Recognition of the TDRD12 Tudor domain by a helical minibinder

A tryptophan in a loop was the most distinctive residue of this site on the Tudor domain of human TDRD12, a putative ATP-dependent RNA helicase. Acidic residues shared its loop, and nearby strands offered leucine side chains and an accessible stretch of backbone.

Target sequence: IVDKHMDLYATLNAEMNEYFKDSNKTTVEKVEKFGLYGLAEKTLFHRVQVLEVNQKEDAWALDDILVEFIDEGRTGLVTRDQLLHLPEHFHTLPPQAVEF

Starting minibinder, 93 residues: SSLSEREIRIIREFLRKLIEVIETAPSHEEAKRRVKALLREVASNRRVYRAVRKYVKPASKSFRAMQKAGGAEAARLRKKVVRKLKKALRKVS

In silico complex, binder last:
Amino acid sequence: IVDKHMDLYATLNAEMNEYFKDSNKTTVEKVEKFGLYGLAEKTLFHRVQVLEVNQKEDAWALDDILVEFIDEGRTGLVTRDQLLHLPEHFHTLPPQAVEF
Amino acid sequence: SSLSEREIRIIREFLRKLIEVIETAPSHEEAKRRVKALLREVASNRRVYRAVRKYVKPASKSFRAMQKAGGAEAARLRKKVVRKLKKALRKVS
């Protein structure tokens, strides 16, 4: 049962790696709150969900976007140009970190 | 819903470091870089990140104005930002 869960996530990762390796990295033009995007970090690709998009009057966190790494269970600040279009078929696997 | 003791300590330490950045950074650009770095340090905990944003909000207008000012006006605004941040630090239990 645990092995099935890891197999699905491992498959997702392999598919995302192949997709993005083939020069399919398209920076998103418009970032939507709660939108699901790709993020490259070293040799890994992550699914991230936008939690907050900073407004122009925010003096402290100007360009940064708060995201959740939904499969790793952490948040972080990223820049707009780090967010990649994530095809919808990569959205279907439920978040892996929200389950206990 | 309430912040833990550990989270409160992290928020207080963030505010202390932020005050030091505002007091000591050699330029507006360096101040911005250090502020961004501090925010990134706490962003891994959503509750702390949101609390920090709330506590710094009263100083936001003064900080923005300071970033656009020079000379004596920038020095005056720096003192104002520091005063507001120290007030925020006192409000953190």

Every structure and effect on binding described here was computed by a predictive model, not measured.

At the start, binder Leu18, Val35, Leu39, Val56 and Phe63 surrounded the target's Trp60, and binder Ser60 hydrogen-bonded to it. Binder Tyr49 lay against target Leu66 and Leu77, while lysine and arginine side chains paired with target Glu52, Asp58 and Asp64. Each design was made from the best so far, the incumbent, and compared with it.

The first design combined R6E, S44Q and F63L, and predicted affinity was essentially unchanged. Binder position 6 stayed clear of the target, Gln44 kept serine's backbone hydrogen bond with target Thr75, and Leu63 met target Ala59 and Trp60 as phenylalanine had. The starting sequence remained the incumbent.

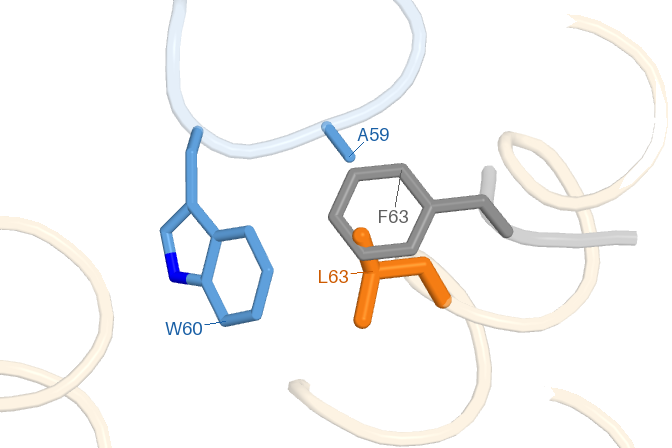
F63L, with the old side chain in gray, the new one in orange and target Ala59 and Trp60 in blue. The close-ups each come from a single predicted structure, whose polar contacts are dashed; only those that persist from model to model count as bonds in the text.

L39Q decreased predicted affinity and was discarded. The binder's leucine had rested against target Trp60 and Ala61, whereas glutamine hydrogen-bonded to the Trp60 backbone. That bond was apparently a poor exchange for nonpolar packing.

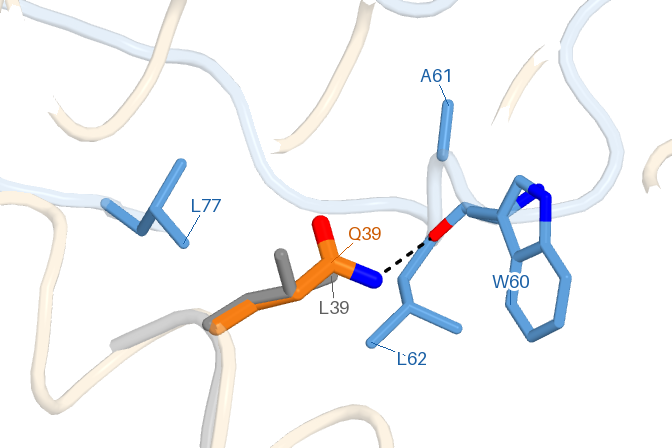
L39Q beside target Trp60, Ala61, Leu62 and Leu77.

With S44R, the design came out slightly ahead in the prediction and became the incumbent. Serine and arginine made the same backbone hydrogen bond with target Thr75, so the contacts did not explain the gain.

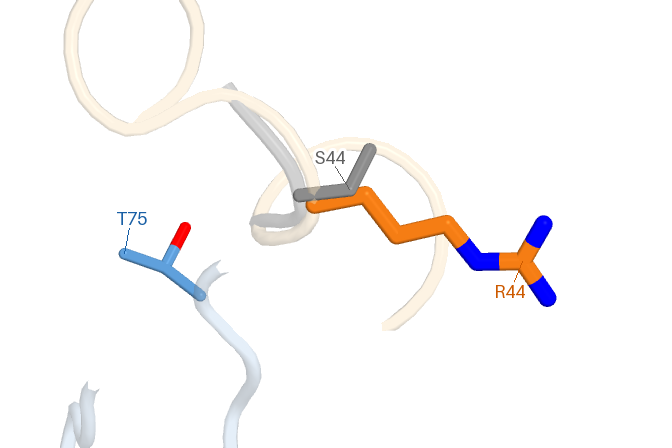
S44R beside target Thr75.

R46Y was predicted to boost binding slightly and was carried forward. Like arginine, tyrosine touched target Leu51 and made a backbone hydrogen bond with Thr75, but it also lay against Leu66 and Thr75. Either the added packing or the removal of a long, charged side chain may have helped.

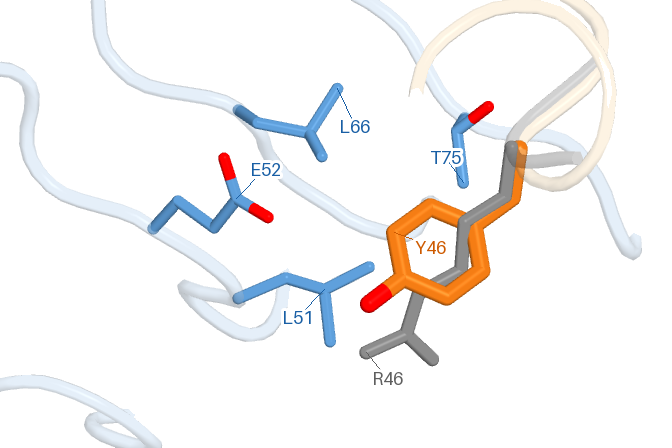
R46Y with target Leu51, Glu52, Leu66 and Thr75.

Together, H28F, V56L and F63Y slightly increased predicted affinity, and all three entered the incumbent. Binder position 28 had no lasting target contact before or after. Leu56 kept valine's contacts with target Trp60, and Tyr63 kept phenylalanine's with target Ala59 and Trp60. Elsewhere, the binder's own Ala59 reached the tryptophan, and its Lys36 and Arg44 met target Leu62 and Arg74, respectively. This design alone could not assign the credit.

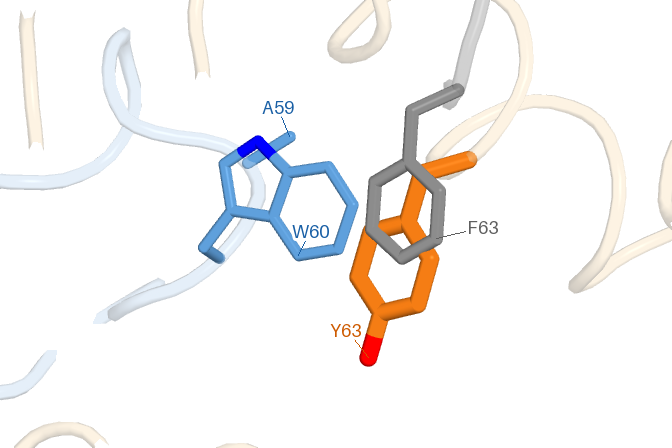
F63Y beside target Ala59 and Trp60.

S60T came out behind in the prediction and was dropped. Threonine preserved the hydrogen bond to target Trp60 and added packing against it, but binder Leu39 lost target Ala61, and binder Lys36 switched its salt bridge from Asp64 to Asp63. The extra methyl group may have shifted the seating of the target loop.

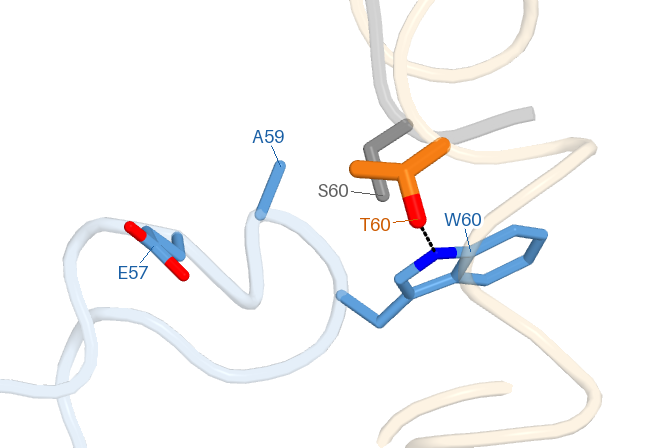
S60T with target Glu57, Ala59 and Trp60.

Y49S caused a large decrease in predicted affinity and was rejected. The binder's tyrosine had covered target Leu66 and Leu77, while serine only grazed Leu66. An aromatic ring can shield a broad nonpolar patch from water, and serine was probably too small and polar to do so.

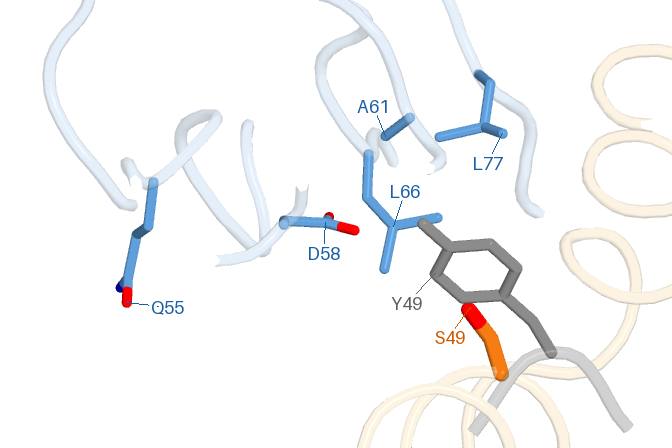
Y49S with target Gln55, Asp58, Ala61, Leu66 and Leu77.

The combination of R44H, Y49W and R50Y was predicted to diminish binding, so the incumbent stood. Binder Trp49 retained the leucine contacts, reached target Ala61 and hydrogen-bonded to Glu52. Binder His44 exchanged contact with target Arg74 for backbone bonding with Thr75, and position 50 had no steady partner in either form. The larger ring's new contacts did not ensure a gain, although no single substitution could be blamed.

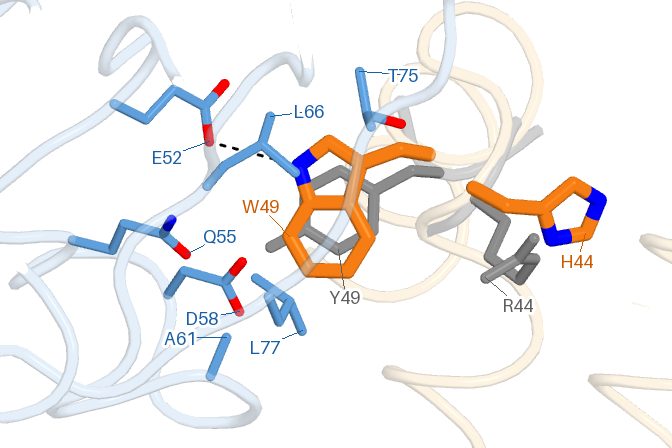
Y49W and R44H with target residues including Glu52, Ala61, Leu66, Thr75 and Leu77.

R44Q left predicted affinity about where it was and was not adopted. The binder's arginine had leaned on target Arg74, bringing like charges together, whereas Gln44 bonded to Thr75 through the backbone. Lost packing may have been balanced by that bonding and by relief of repulsion.

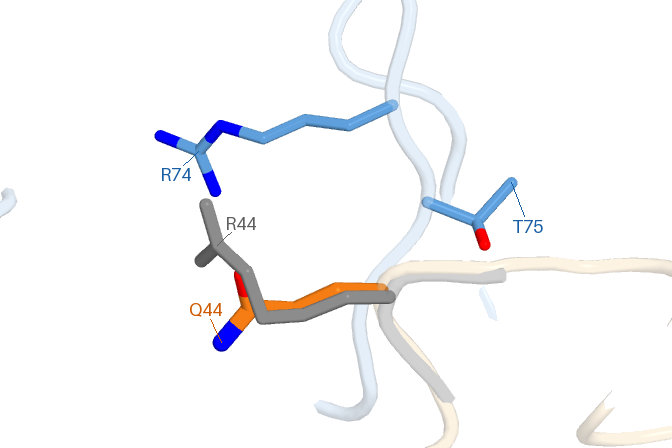
R44Q beside target Arg74 and Thr75.

A design carrying K36P, Y63R and R64K fell behind in the prediction and was set aside. Proline gave up lysine's salt bridge to target Asp64 and its contact with Leu62. Binder Arg63 still lay against target Ala59 and Trp60, adding a hydrogen bond to the Ala59 backbone, and binder Lys64 shifted from that alanine to target Glu57. The lost charge pair and proline's tendency to disrupt helices were plausible causes, neither tested separately.

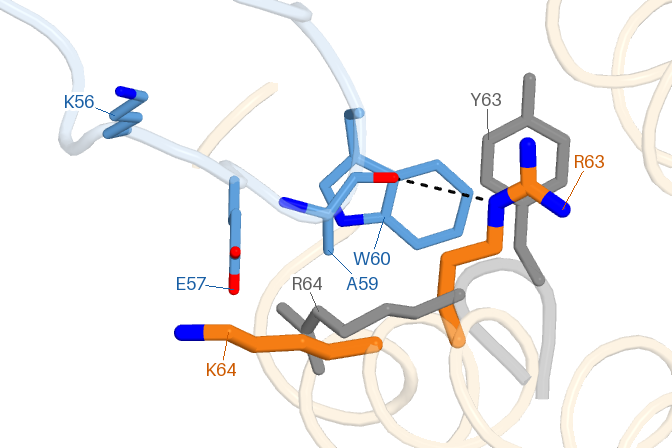
Y63R and R64K with target Lys56, Glu57, Ala59 and Trp60.

The reversion L56V made little difference to predicted binding, and leucine was retained. Both residues touched target Trp60 and made a backbone hydrogen bond with it. The earlier gain from three substitutions therefore seemed to owe little to binder Leu56.

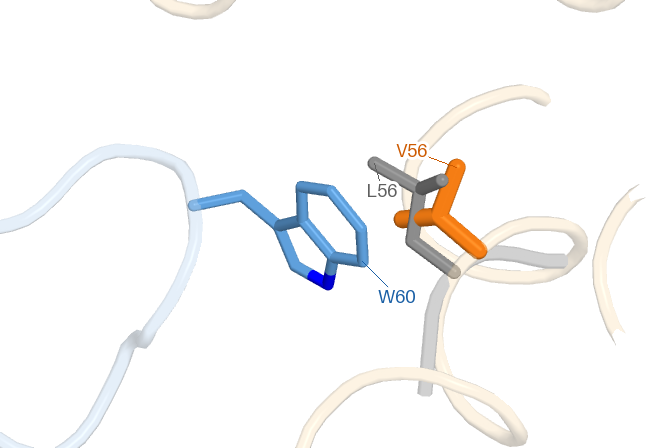
L56V beside target Trp60.

Y63L decreased predicted affinity, so tyrosine stayed. Leucine still contacted target Ala59 and Trp60, but binder Leu39 lost target Ala61 and binder Arg53 lost its salt bridge to Glu52. Since leucine had earlier replaced phenylalanine without evident cost, albeit alongside other substitutions, tyrosine may have seated the loop better than either.

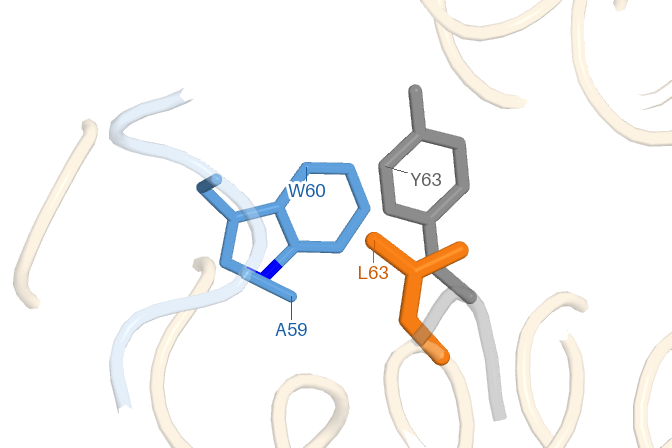
Y63L beside target Ala59 and Trp60.

R53M, S60T and R64K together finished about level with the incumbent in the prediction and were not kept. Methionine traded salt bridges with target Glu52 and Asp58 for contact with Trp60, and threonine again added packing there. New salt bridges joined binder Lys64 to target Glu57 and binder Arg50 to target Glu52. Because S60T alone had been unfavorable, its companions apparently compensated.

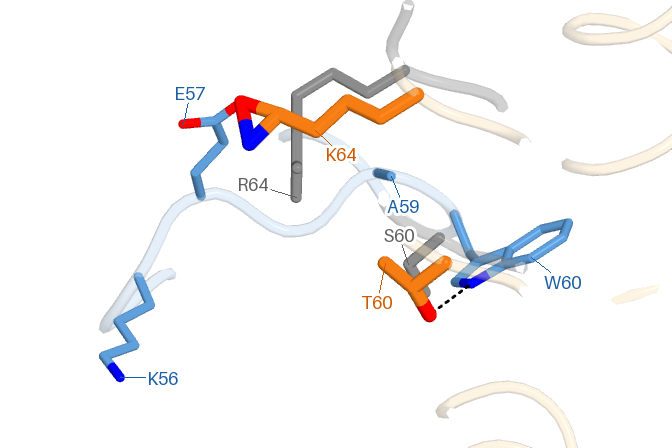
R64K and S60T with target Lys56, Glu57, Ala59 and Trp60.

When L39V, A59F and R64Q were combined, predicted affinity decreased and the incumbent held. Binder Val39 touched target Leu62 in place of Trp60 and Ala61. Despite its size, binder Phe59 only brushed the tryptophan that alanine had contacted, and Gln64 scarcely reached target Ala59. Looser packing around the loop was a likely cause, though it could not be traced to one substitution.

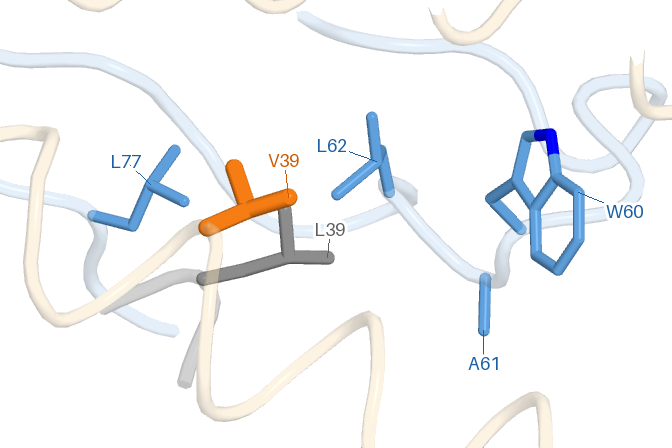
L39V with target Trp60, Ala61, Leu62 and Leu77.

The set R44Q, R64K and G70S had no appreciable effect on predicted affinity and was passed over. Binder Gln44 again exchanged target Arg74 for the Thr75 backbone, Lys64 preserved arginine's contact with target Ala59, and position 70, in a binder loop, remained outside the interface.

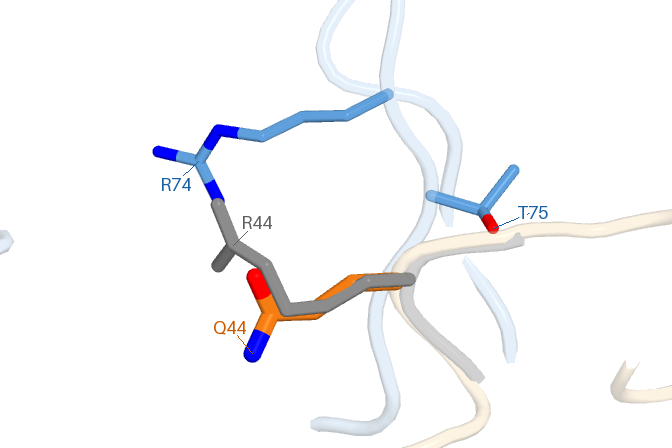
R44Q with target Arg74 and Thr75.

Y46V roughly tied with the incumbent in the prediction and did not replace it. Tyrosine had rested on target Leu66 and Thr75, while valine made only glancing contact with these and Leu51. The ring at this binder position thus appeared dispensable.

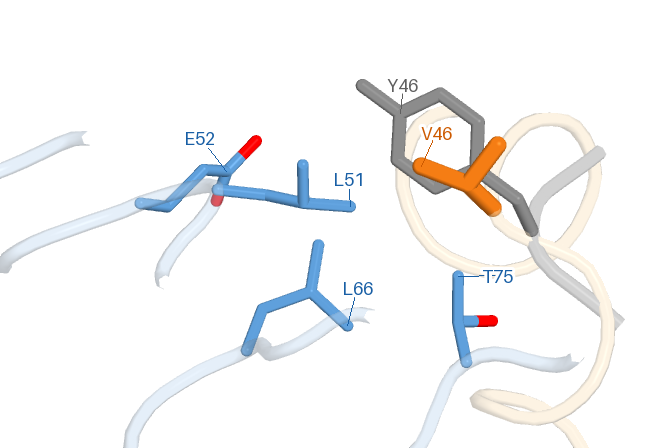
Y46V with target Leu51, Glu52, Leu66 and Thr75.

After L18A, predicted binding was much the same, and the incumbent kept its leucine. Alanine lost the contact with target Trp60, but binder Ile22, a helical turn away, gained one and may have filled the role.

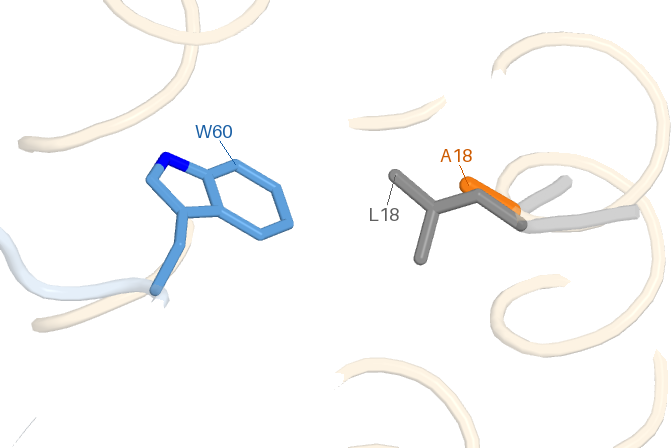
L18A with target Trp60.

Y46N slightly increased predicted affinity and was adopted. Asparagine let go of target Leu66, stayed against Thr75 and restored a backbone hydrogen bond there, while binder Lys36 gained a salt bridge to target Asp63. These polar contacts may have helped, although the backbone bond alone was no explanation, since arginine at position 46 had also made it.

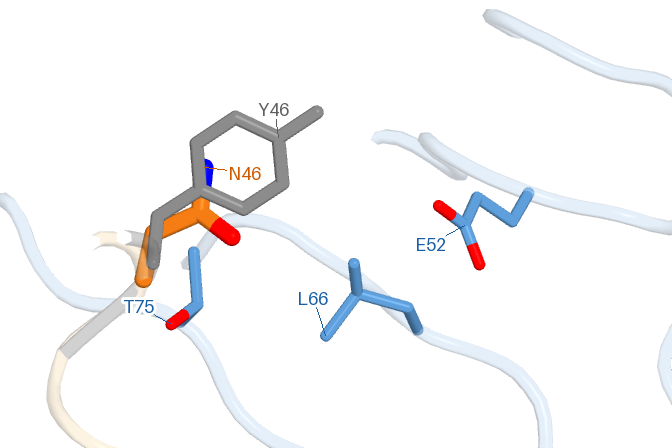
Y46N with target Glu52, Leu66 and Thr75.

This last design was the best overall, differing from the start by H28F, S44R, R46N, V56L and F63Y. Its small steps added up to a large increase in predicted affinity, and its interface was modelled with moderate confidence.

Final sequence: SSLSEREIRIIREFLRKLIEVIETAPSFEEAKRRVKALLREVARNNRVYRAVRKYLKPASKSYRAMQKAGGAEAARLRKKVVRKLKKALRKVS

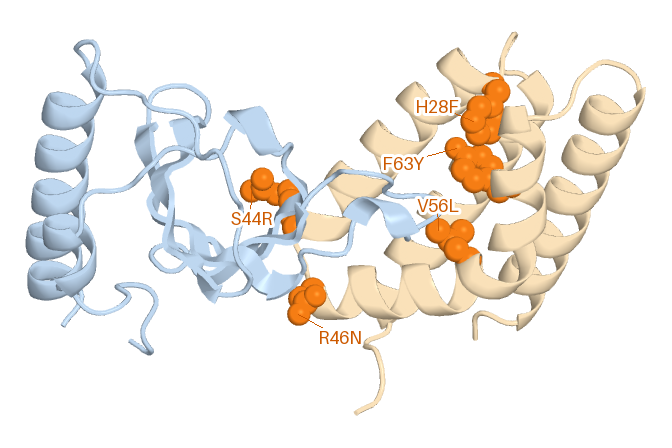
The final complex, with the target in pale blue, the binder in pale orange and side chains that differ from the start as orange spheres.

The predictions favored a binder that enclosed the target's Trp60 and covered its Leu66 and Leu77. The clearest preferences on the binder were leucine at 39 and tyrosine at 63 against the tryptophan loop, a small hydrogen-bonding serine at 60, and above all tyrosine at 49 over the leucines. Around this core, binder Lys36, Arg40, Arg50 and Arg53 matched the target's acidic residues, though none was tested alone. Beside target Thr75, asparagine was narrowly preferred at binder position 46, and arginine or glutamine served at 44, while positions 18 and 56 tolerated smaller nonpolar side chains. The predictions disfavored serine at 49, glutamine at 39, leucine in place of Tyr63 and threonine alone at 60. Proline at 36, valine at 39 and tryptophan at 49 also warranted caution, although each fell behind only in combination with other substitutions.